Engineering an antibody Fv against bacterioferritin

A surface that mixes aromatic rings with charges of both signs poses a chemical problem: a binder must cover the rings while replacing the water it strips from nearby polar groups. The target here, the iron-storage protein bacterioferritin from Hyphomicrobiales, presents such a surface on helices and a connecting loop.

Target sequence: MKGEDRIIERLNEALFLELGAVNQFWLHYRLLEDWGYFKLAKKEREESIEEMHHADRIIERTIFLEGHPNLQAVAPLRIGQNVKEVLESDLAGEYDARTSYKKSREICQELGGPHQLSRDPARSARLDRR

Starting Fv: VH: EVQLQQSGPELVRPGASMKISCKASGYTFTSYRMNWVKQSHGKNLEWIGLIKPKNGGTSYNQKFKGKATLTVDKSSSTAYMELLSLTSEDSAVYYCARLSYSPDDDTAAVYWGQGTTLTVSS VL: QAVVTQESALTTSPGETVTLTCRSSTGADLEEIDVNWVQEKPDHLFTGLIGGTSNRNPGVPARFSGSLIGDKAALTITGAQTEDEAIYFCALQDGNVSVFGGGTKLTVL

Backbone model:
């Protein structure tokens, strides 16, 4: 199935953010573990794994639409130097994801409804996480 | 069964150094930090520090920096604490203890060694 | 430089429910750290009771439970017994730093 170019661009924007989140949560997990905050470290690890599942669904959807997923573009990491900064950086990433999601929703509405992007499981999963 | 077996009581002279051992069994030694605790006359407990057996990383109570040195031998599942420049104020009972979770293991159970009595006497 | 505060002494009777508390002077968020409870009986006999704030050690009687109550950690003994007369310490595991309370002497009469 051949997808519209604007839809493929939005999928690759989502992938860019997801891959950044995967790396950020994984490094925060290891930092919190090193700092002895094992409960928080476990939460960050679980978040990183969940973001990889989101990235995987975006890749699958992009291939189905005959697009090329871009795994070489990764959003900049915001790495905290203490627990407070870790949580603040994670929150900032959630705001970026919300902004990107809103733009993608607007583009789907302009293209005659959400039929292509509304079938994207990773995008739906991000909505459910909010 | 988890066990922390410490070395026996010690009588030493002021100015000496001494090393207490803590042999762990019944769990994966490298998955948990090992803590050391001092119990002085009057029964107060003071945390001395901890060591991460996986990489040898340590964290010390500032009061015990320069007094205590923590090491491990992973091959024998044994933690060590060396006390330097001993004085009569170092006379106490010393414990090794496993006091926290590991991210690799859901077990939160707390275990204490039997204690090692140190007497510093002129 | 946290100070961990416990009641210095409590008295209860057999069959009564008693709650021992433990709090940090810094107001640390106890949901993010582990709280441990240990019992000391005569001749330096330490028995771990509760790890990870609420997890009872294997073999510890079910009457012992750990919880958070407001800004405090709590050890509750439901139906105290005469053999529960002991000194009880809490320890806060704040990252790579542990801090012990001064201990609570529980008398059961």
């Amino acid at each position: 199935m051949k997808g519209e170019d604007r839809i493929i661009e939005r999928l690759n924007e989502a992938l860019f953010l997801e891959l950044g989140a995967v790396n950020q949560f994984w490094l925060h997990y290891r930092l919190l573990e090193d700092w002895g905050y094992f409960k928080l470290a476990k939460k960050e690890r679980e978040e990183s794994i969940e973001e990889m599942h989101h990235a995987d669904r975006i890749i699958e959807r992009t291939i189905f639409l005959e697009g090329h997923p871009n795994l070489q573009a990764v959003a900049p990491l915001r790495i905290g130097q203490n627990v407070k900064e870790v949580l603040e950086s994670d929150l900032a990433g959630e705001y970026d994801a919300r902004t990107s999601y809103k733009k993608s929703r607007e583009i789907c509405q302009e293209l005659g409804g959400p039929h292509q992007l509304s079938r994207d499981p990773a995008r739906s999963a991000r909505l459910d996480r909010r | 069964e988890v066990q922390l077996q410490q070395s026996g009581p010690e009588l030493v002279r002021p100015g000496a150094s001494m090393k207490i051992s803590c042999k762990a069994s019944g769990y994966t030694f490298t998955s948990y930090r090992m803590n050391w605790v001092k119990q002085s006359h009057g029964k107060n407990l003071e945390w001395i520090g901890l060591i991460k057996p996986k990489n040898g990383g340590t964290s010390y109570n500032q009061k015990f920096k320069g007094k205590a040195t923590l090491t491990v031998d992973k091959s024998s599942s044994t933690a060590y604490m060396e006390l330097l420049s001993l004085t009569s104020e170092d006379s106490a009972v010393y414990y090794c203890a496993r006091l926290s979770y590991s991210p690799d293991d859901d077990t939160a159970a707390v275990y204490w060694g039997q204690g090692t009595t140190l007497t510093v006497s002129s | 430089q946290a100070v961990v505060t416990q009641e210095s002494a409590l008295t209860t009777s057999p069959g009564e429910t008693v709650t021992l508390t433990c709090r940090s002077s810094t107001g640390a968020d106890l949901e993010e750290i582990d709280v441990n409870w240990v019992q000391e009986k005569p001749d330096h006999l330490f028995t771990g009771l509760i790890g990870g704030t609420s997890n009872r050690n294997p073999g510890v009687p079910a009457r012992f439970s750990g919880s958070l109550i407001g800004d405090k950690a709590a050890l509750t003994i439901t139906g105290a017994q005469t053999e529960d007369e002991a000194i009880y310490f809490c320890a806060l595991q704040d990252g790579n730093v542990s801090v012990f309370g001064g201990g609570t002497k529980l008398t059961v009469l």

All structures and outcomes below are computed, and none has been measured in a laboratory. Numbering runs sequentially along each chain, without an antibody scheme. Binder residues are marked heavy-chain or light-chain, and all others belong to the target.

Initially, heavy-chain Arg33, Tyr101 and Pro103 lie against target Phe38. Heavy-chain Lys52 forms a salt bridge with target Asp34, heavy-chain Asp106 with Lys42, and light-chain Asp34 with Lys39. Each mutant is compared with the template, the best design so far.

For heavy-chain R33I with light-chain E31W and I33E, the predicted effect on binding is unfavorable. Heavy-chain Ile33 still meets Phe38 and light-chain Glu33 settles against Lys39, but light-chain Trp31 finds no lasting partner. The contacts do not clearly explain the loss.

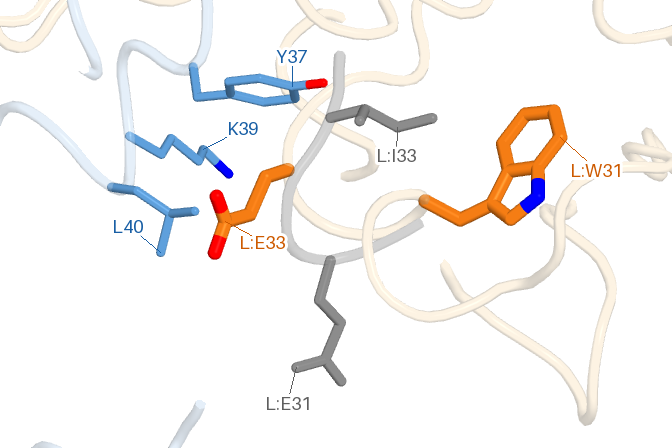
Light-chain I33E and E31W near target Tyr37, Lys39 and Leu40, with old side chains gray, new ones orange and target residues blue. Only one of the repeated predictions is pictured each time, with dashes for its possible hydrogen bonds; the text goes by what most predictions agree on, which may be fewer bonds.

Applied together, heavy-chain Y101R and P103T and light-chain G95R are predicted to be highly detrimental. The mutant cannot be placed reliably on the target. It gives up the tyrosine and proline rings that cover Phe38, and its added positive charge may be unwelcome near Lys39.

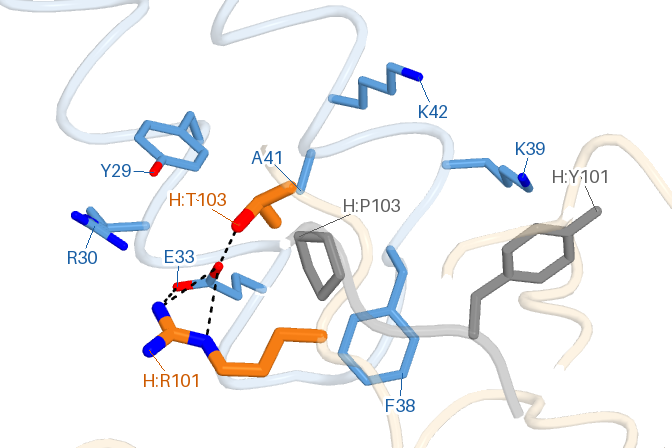
Heavy-chain P103T and Y101R with target Glu33, Phe38, Lys39 and Lys42.

Modeling suggests that, with heavy-chain D104E and A109S and light-chain E32I, the binder gains affinity. In CDR-L1, light-chain Glu32 only grazes a hydrophobic patch, whereas isoleucine nestles against Tyr37, Leu40 and Val83. In CDR-H3, heavy-chain Asp104 sits close to the like-charged Glu33, whereas glutamate reaches loosely toward Tyr29, Arg30 and Arg45. Heavy-chain Ser109 makes no stable contact. Better burial and less repulsion may both contribute. This mutant becomes the template, and its light-chain Asp34 now hydrogen-bonds to the backbone of Phe38 and Lys39.

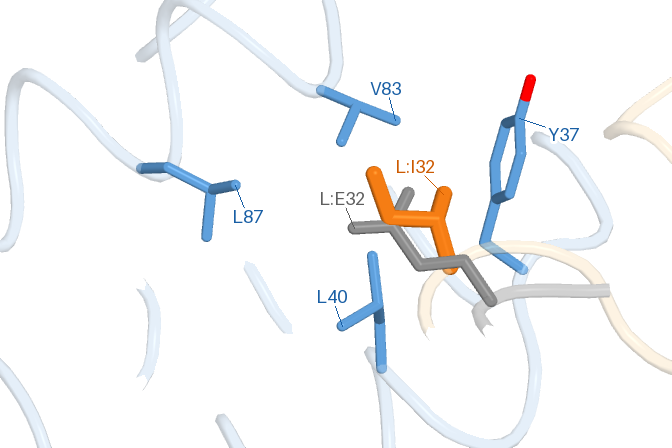
Light-chain E32I with target Tyr37, Leu40, Val83 and Leu87.

Heavy-chain E104F with light-chain Q93S and N96M has a strongly unfavorable predicted effect. No dependable binding mode emerges. Serine may be too short to replace the hydrogen bond from light-chain Gln93 to the Gly36 backbone, and phenylalanine may suit the arginine-rich surroundings of heavy-chain Glu104 poorly.

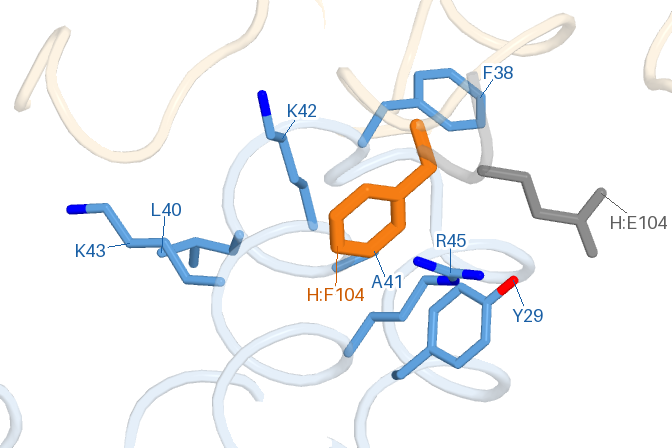
Heavy-chain E104F, laid onto the template's pose, with target Tyr29, Lys42 and Arg45.

Light-chain E31D, I32L and D34G are together expected to harm binding severely. Light-chain Asp31 drifts off the target, and Gly34 in that chain has no carboxylate to accept hydrogen bonds from the backbone of Phe38 and Lys39. Leucine only skims the patch that light-chain Ile32 fills, suggesting that shape matters there as well as hydrophobicity.

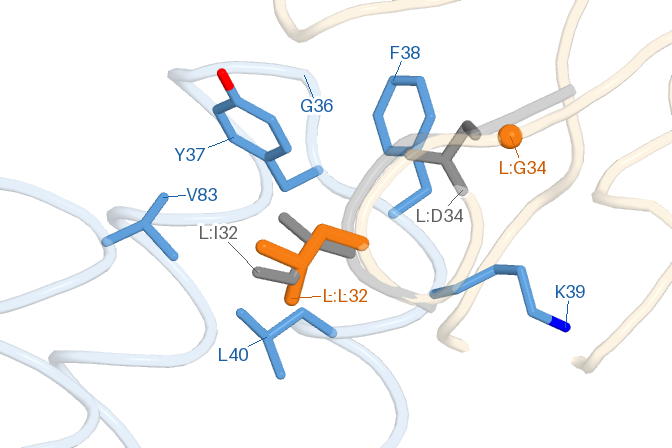
Light-chain I32L and D34G with target Tyr37, Phe38, Lys39, Leu40 and Val83.

With heavy-chain Y101R and E104Q and light-chain I32T, modeling indicates a large loss of affinity. Heavy-chain Arg101 still lies along Phe38 and Lys39, but puts its charge beside that lysine. Heavy-chain Gln104 remains loosely engaged, while the smaller, polar light-chain Thr32 lets go of Leu40 and Val83. Light-chain Asp34 also loses its bonds to the target backbone.

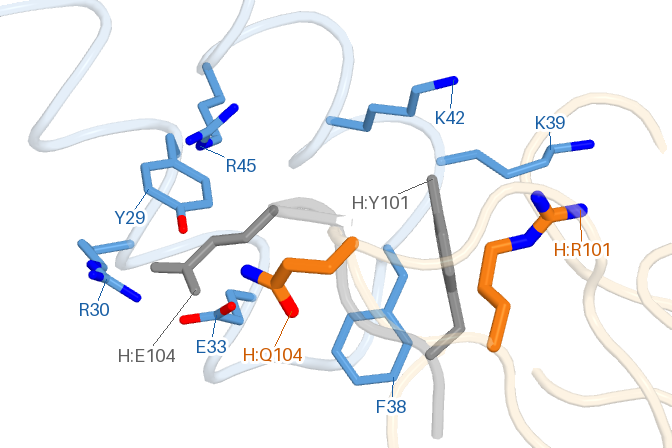
Heavy-chain Y101R and E104Q with target Glu33, Phe38, Lys39 and Arg45.

For light-chain I33V, D34P and G52A, the computed effect is sharply unfavorable. The complex has no well-defined structure. All three positions adjoin Lys39, and proline both removes the carboxylate and constrains CDR-L1, which could disturb the backbone hydrogen bond from light-chain Ile33 to that lysine.

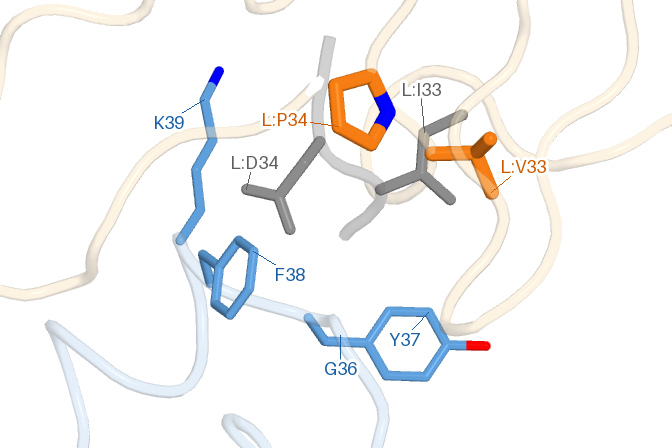
Light-chain D34P and I33V with target Tyr37, Phe38 and Lys39.

In this binder, heavy-chain P103S with light-chain D34V and N96L is predicted to be very damaging. Heavy-chain Pro103 rests against Tyr29, Ala41 and Lys42, whereas serine merely brushes Arg30 and Glu33. Light-chain Val34 cannot reproduce the aspartate's hydrogen bonds. Light-chain Leu96 gains packing and a backbone hydrogen bond with Trp35, apparently too little to compensate.

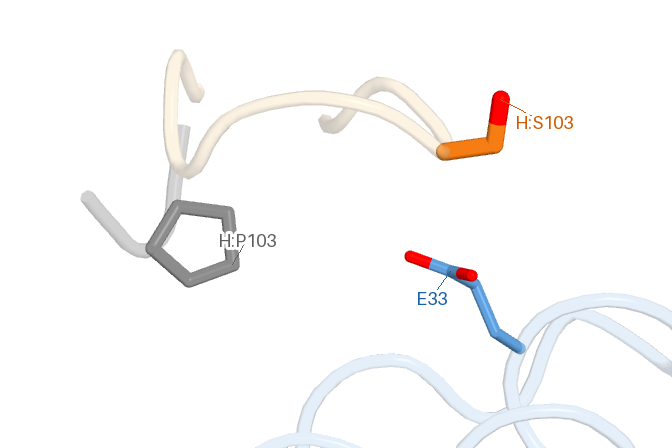
Heavy-chain P103S near target Glu33, with the template laid onto the mutant's pose.

Modeling suggests that heavy-chain Y101D with light-chain E31D and D94L lowers affinity. Heavy-chain Tyr101 spans Phe38, Lys39 and Lys42, but aspartate scarcely reaches Phe38 and pairs with neither lysine. The lysines' hydrocarbon stems may therefore matter more here than their charges. Light-chain Asp31 stays peripheral, and light-chain Leu94 forfeits a hydrogen bond to Tyr37.

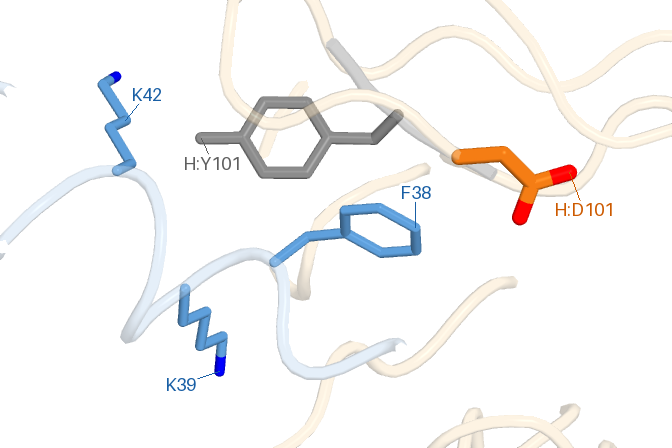
Heavy-chain Y101D with target Phe38, Lys39 and Lys42.

The predicted effect of heavy-chain Y101Q with light-chain D94S and G95A is unfavorable. Light-chain Ser94 and Ala95 both lie against Tyr37, and the alanine adds a backbone hydrogen bond with Trp35, but the side-chain bond to Tyr37 is gone. Heavy-chain Gln101 keeps only a faint contact with Phe38, so even a neutral side chain seems unable to stand in for the ring.

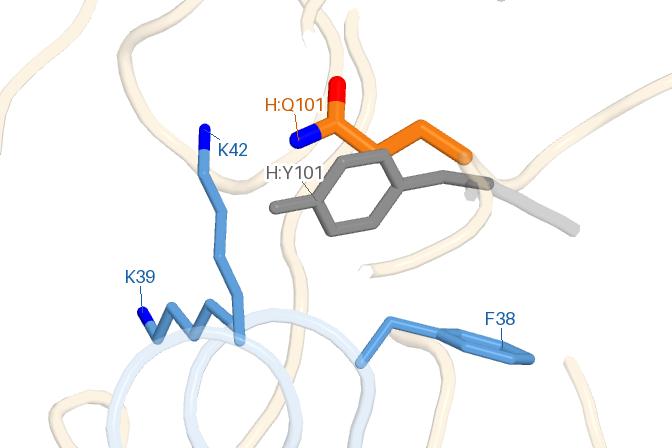
Heavy-chain Y101Q with target Phe38, Lys39 and Lys42.

Applied to the template, heavy-chain S100W and D105S with light-chain G95E are predicted to benefit binding. Heavy-chain Ser100 meets only Phe38, while the broad indole covers Glu33 too. In CDR-L3, light-chain Gly95 hovers near the target loop, whereas glutamate lies against Tyr37 and hydrogen-bonds to it through its own backbone. Heavy-chain position 105 remains out of contact. Fuller coverage of the aromatic loop plausibly explains the gain, though no mutation is tested alone. This mutant becomes the template.

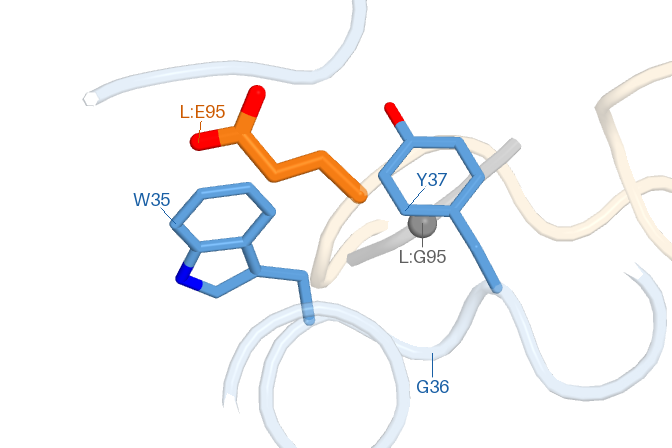
Light-chain G95E with target Trp35, Gly36 and Tyr37.

Upon heavy-chain E104D with light-chain D34S and T53E, the modeled affinity falls steeply. The binder's placement becomes uncertain. The mutations shorten heavy-chain Glu104, which now rests on Arg45, and replace light-chain Asp34 and Thr53, which both hydrogen-bond to Lys39. A new acid near that lysine does not appear to restore the arrangement.

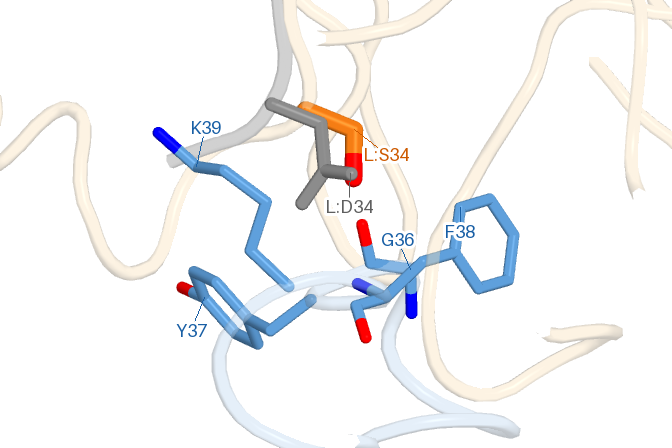
Light-chain D34S, laid onto the template's pose, with target Tyr37, Phe38 and Lys39.

Heavy-chain L99I with light-chain G52L and T53H has an unfavorable computed effect. Heavy-chain Ile99 stays at the edge of Phe38, light-chain His53 preserves the hydrogen bond to Lys39, and light-chain Leu52 adds contact with both. However, heavy-chain Tyr101 loses Lys39, and heavy-chain Pro103 loses Phe38 and Ala41. Added bulk in CDR-L2 may displace CDR-H3.

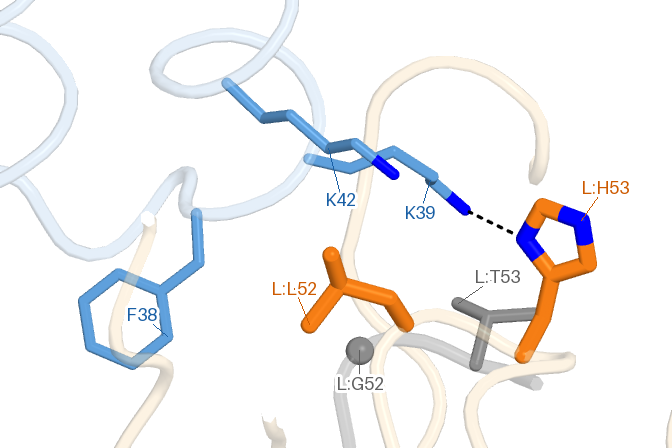
Light-chain G52L and T53H with target Phe38, Lys39 and Lys42.

Together, heavy-chain Y101E and light-chain I32L and G52F are predicted to be strongly detrimental. No reliable complex is obtained. The mutant removes the ring over Phe38, reshapes the side chain against Tyr37 and Val83, and may crowd Lys39, but these effects cannot be separated.

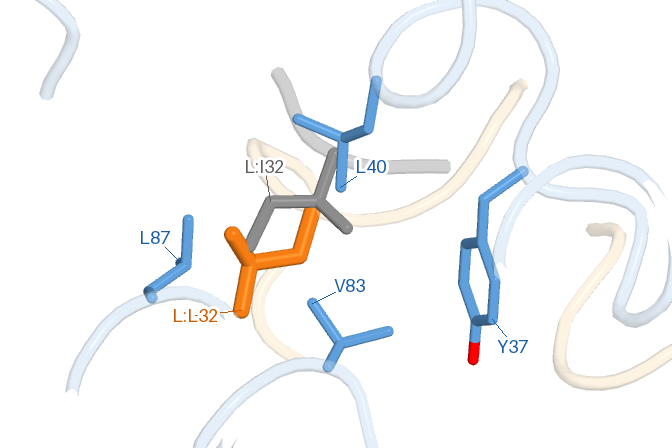
Light-chain I32L with target Tyr37, Leu40, Val83 and Leu87.

The best design thus carries heavy-chain S100W, D104E, D105S and A109S and light-chain E32I and G95E. It is predicted to bind far better than the starting Fv, with a confidently modeled interface.

Final Fv: VH: EVQLQQSGPELVRPGASMKISCKASGYTFTSYRMNWVKQSHGKNLEWIGLIKPKNGGTSYNQKFKGKATLTVDKSSSTAYMELLSLTSEDSAVYYCARLWYSPESDTASVYWGQGTTLTVSS VL: QAVVTQESALTTSPGETVTLTCRSSTGADLEIIDVNWVQEKPDHLFTGLIGGTSNRNPGVPARFSGSLIGDKAALTITGAQTEDEAIYFCALQDENVSVFGGGTKLTVL

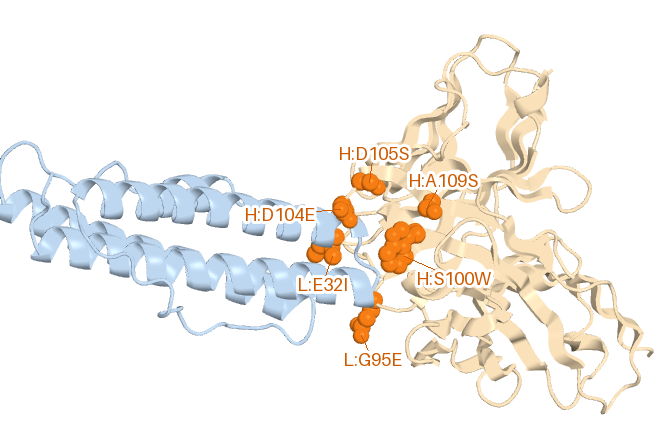
The final complex, with the target pale blue, the binder pale orange and side chains that differ from the start as orange spheres.

The predictions favor a binder that covers Tyr37, Phe38 and Lys39 while satisfying the backbone around them. On the heavy chain, this means aromatic rings at 100 and 101, proline at 103, and glutamate at 104 reaching Arg45, with Arg33 and Lys52 bonding to target Asp34. On the light chain, it means isoleucine at 32 for the hydrophobic patch, aspartate at 34 for the target backbone, and glycine at 52 beside a hydrogen-bonding residue at 53. Light-chain Gln93, Asp94, Glu95 and Asn96 line the stretch from Trp35 to Tyr37.

The predictions disfavor trading heavy-chain Tyr101 for a charged or amide side chain, removing the light-chain Asp34 carboxylate, substituting leucine or threonine for light-chain Ile32, and adding bulk or positive charge beside Lys39. Because every mutant combines several mutations, these preferences remain inferences, firmest where different substitutions point the same way.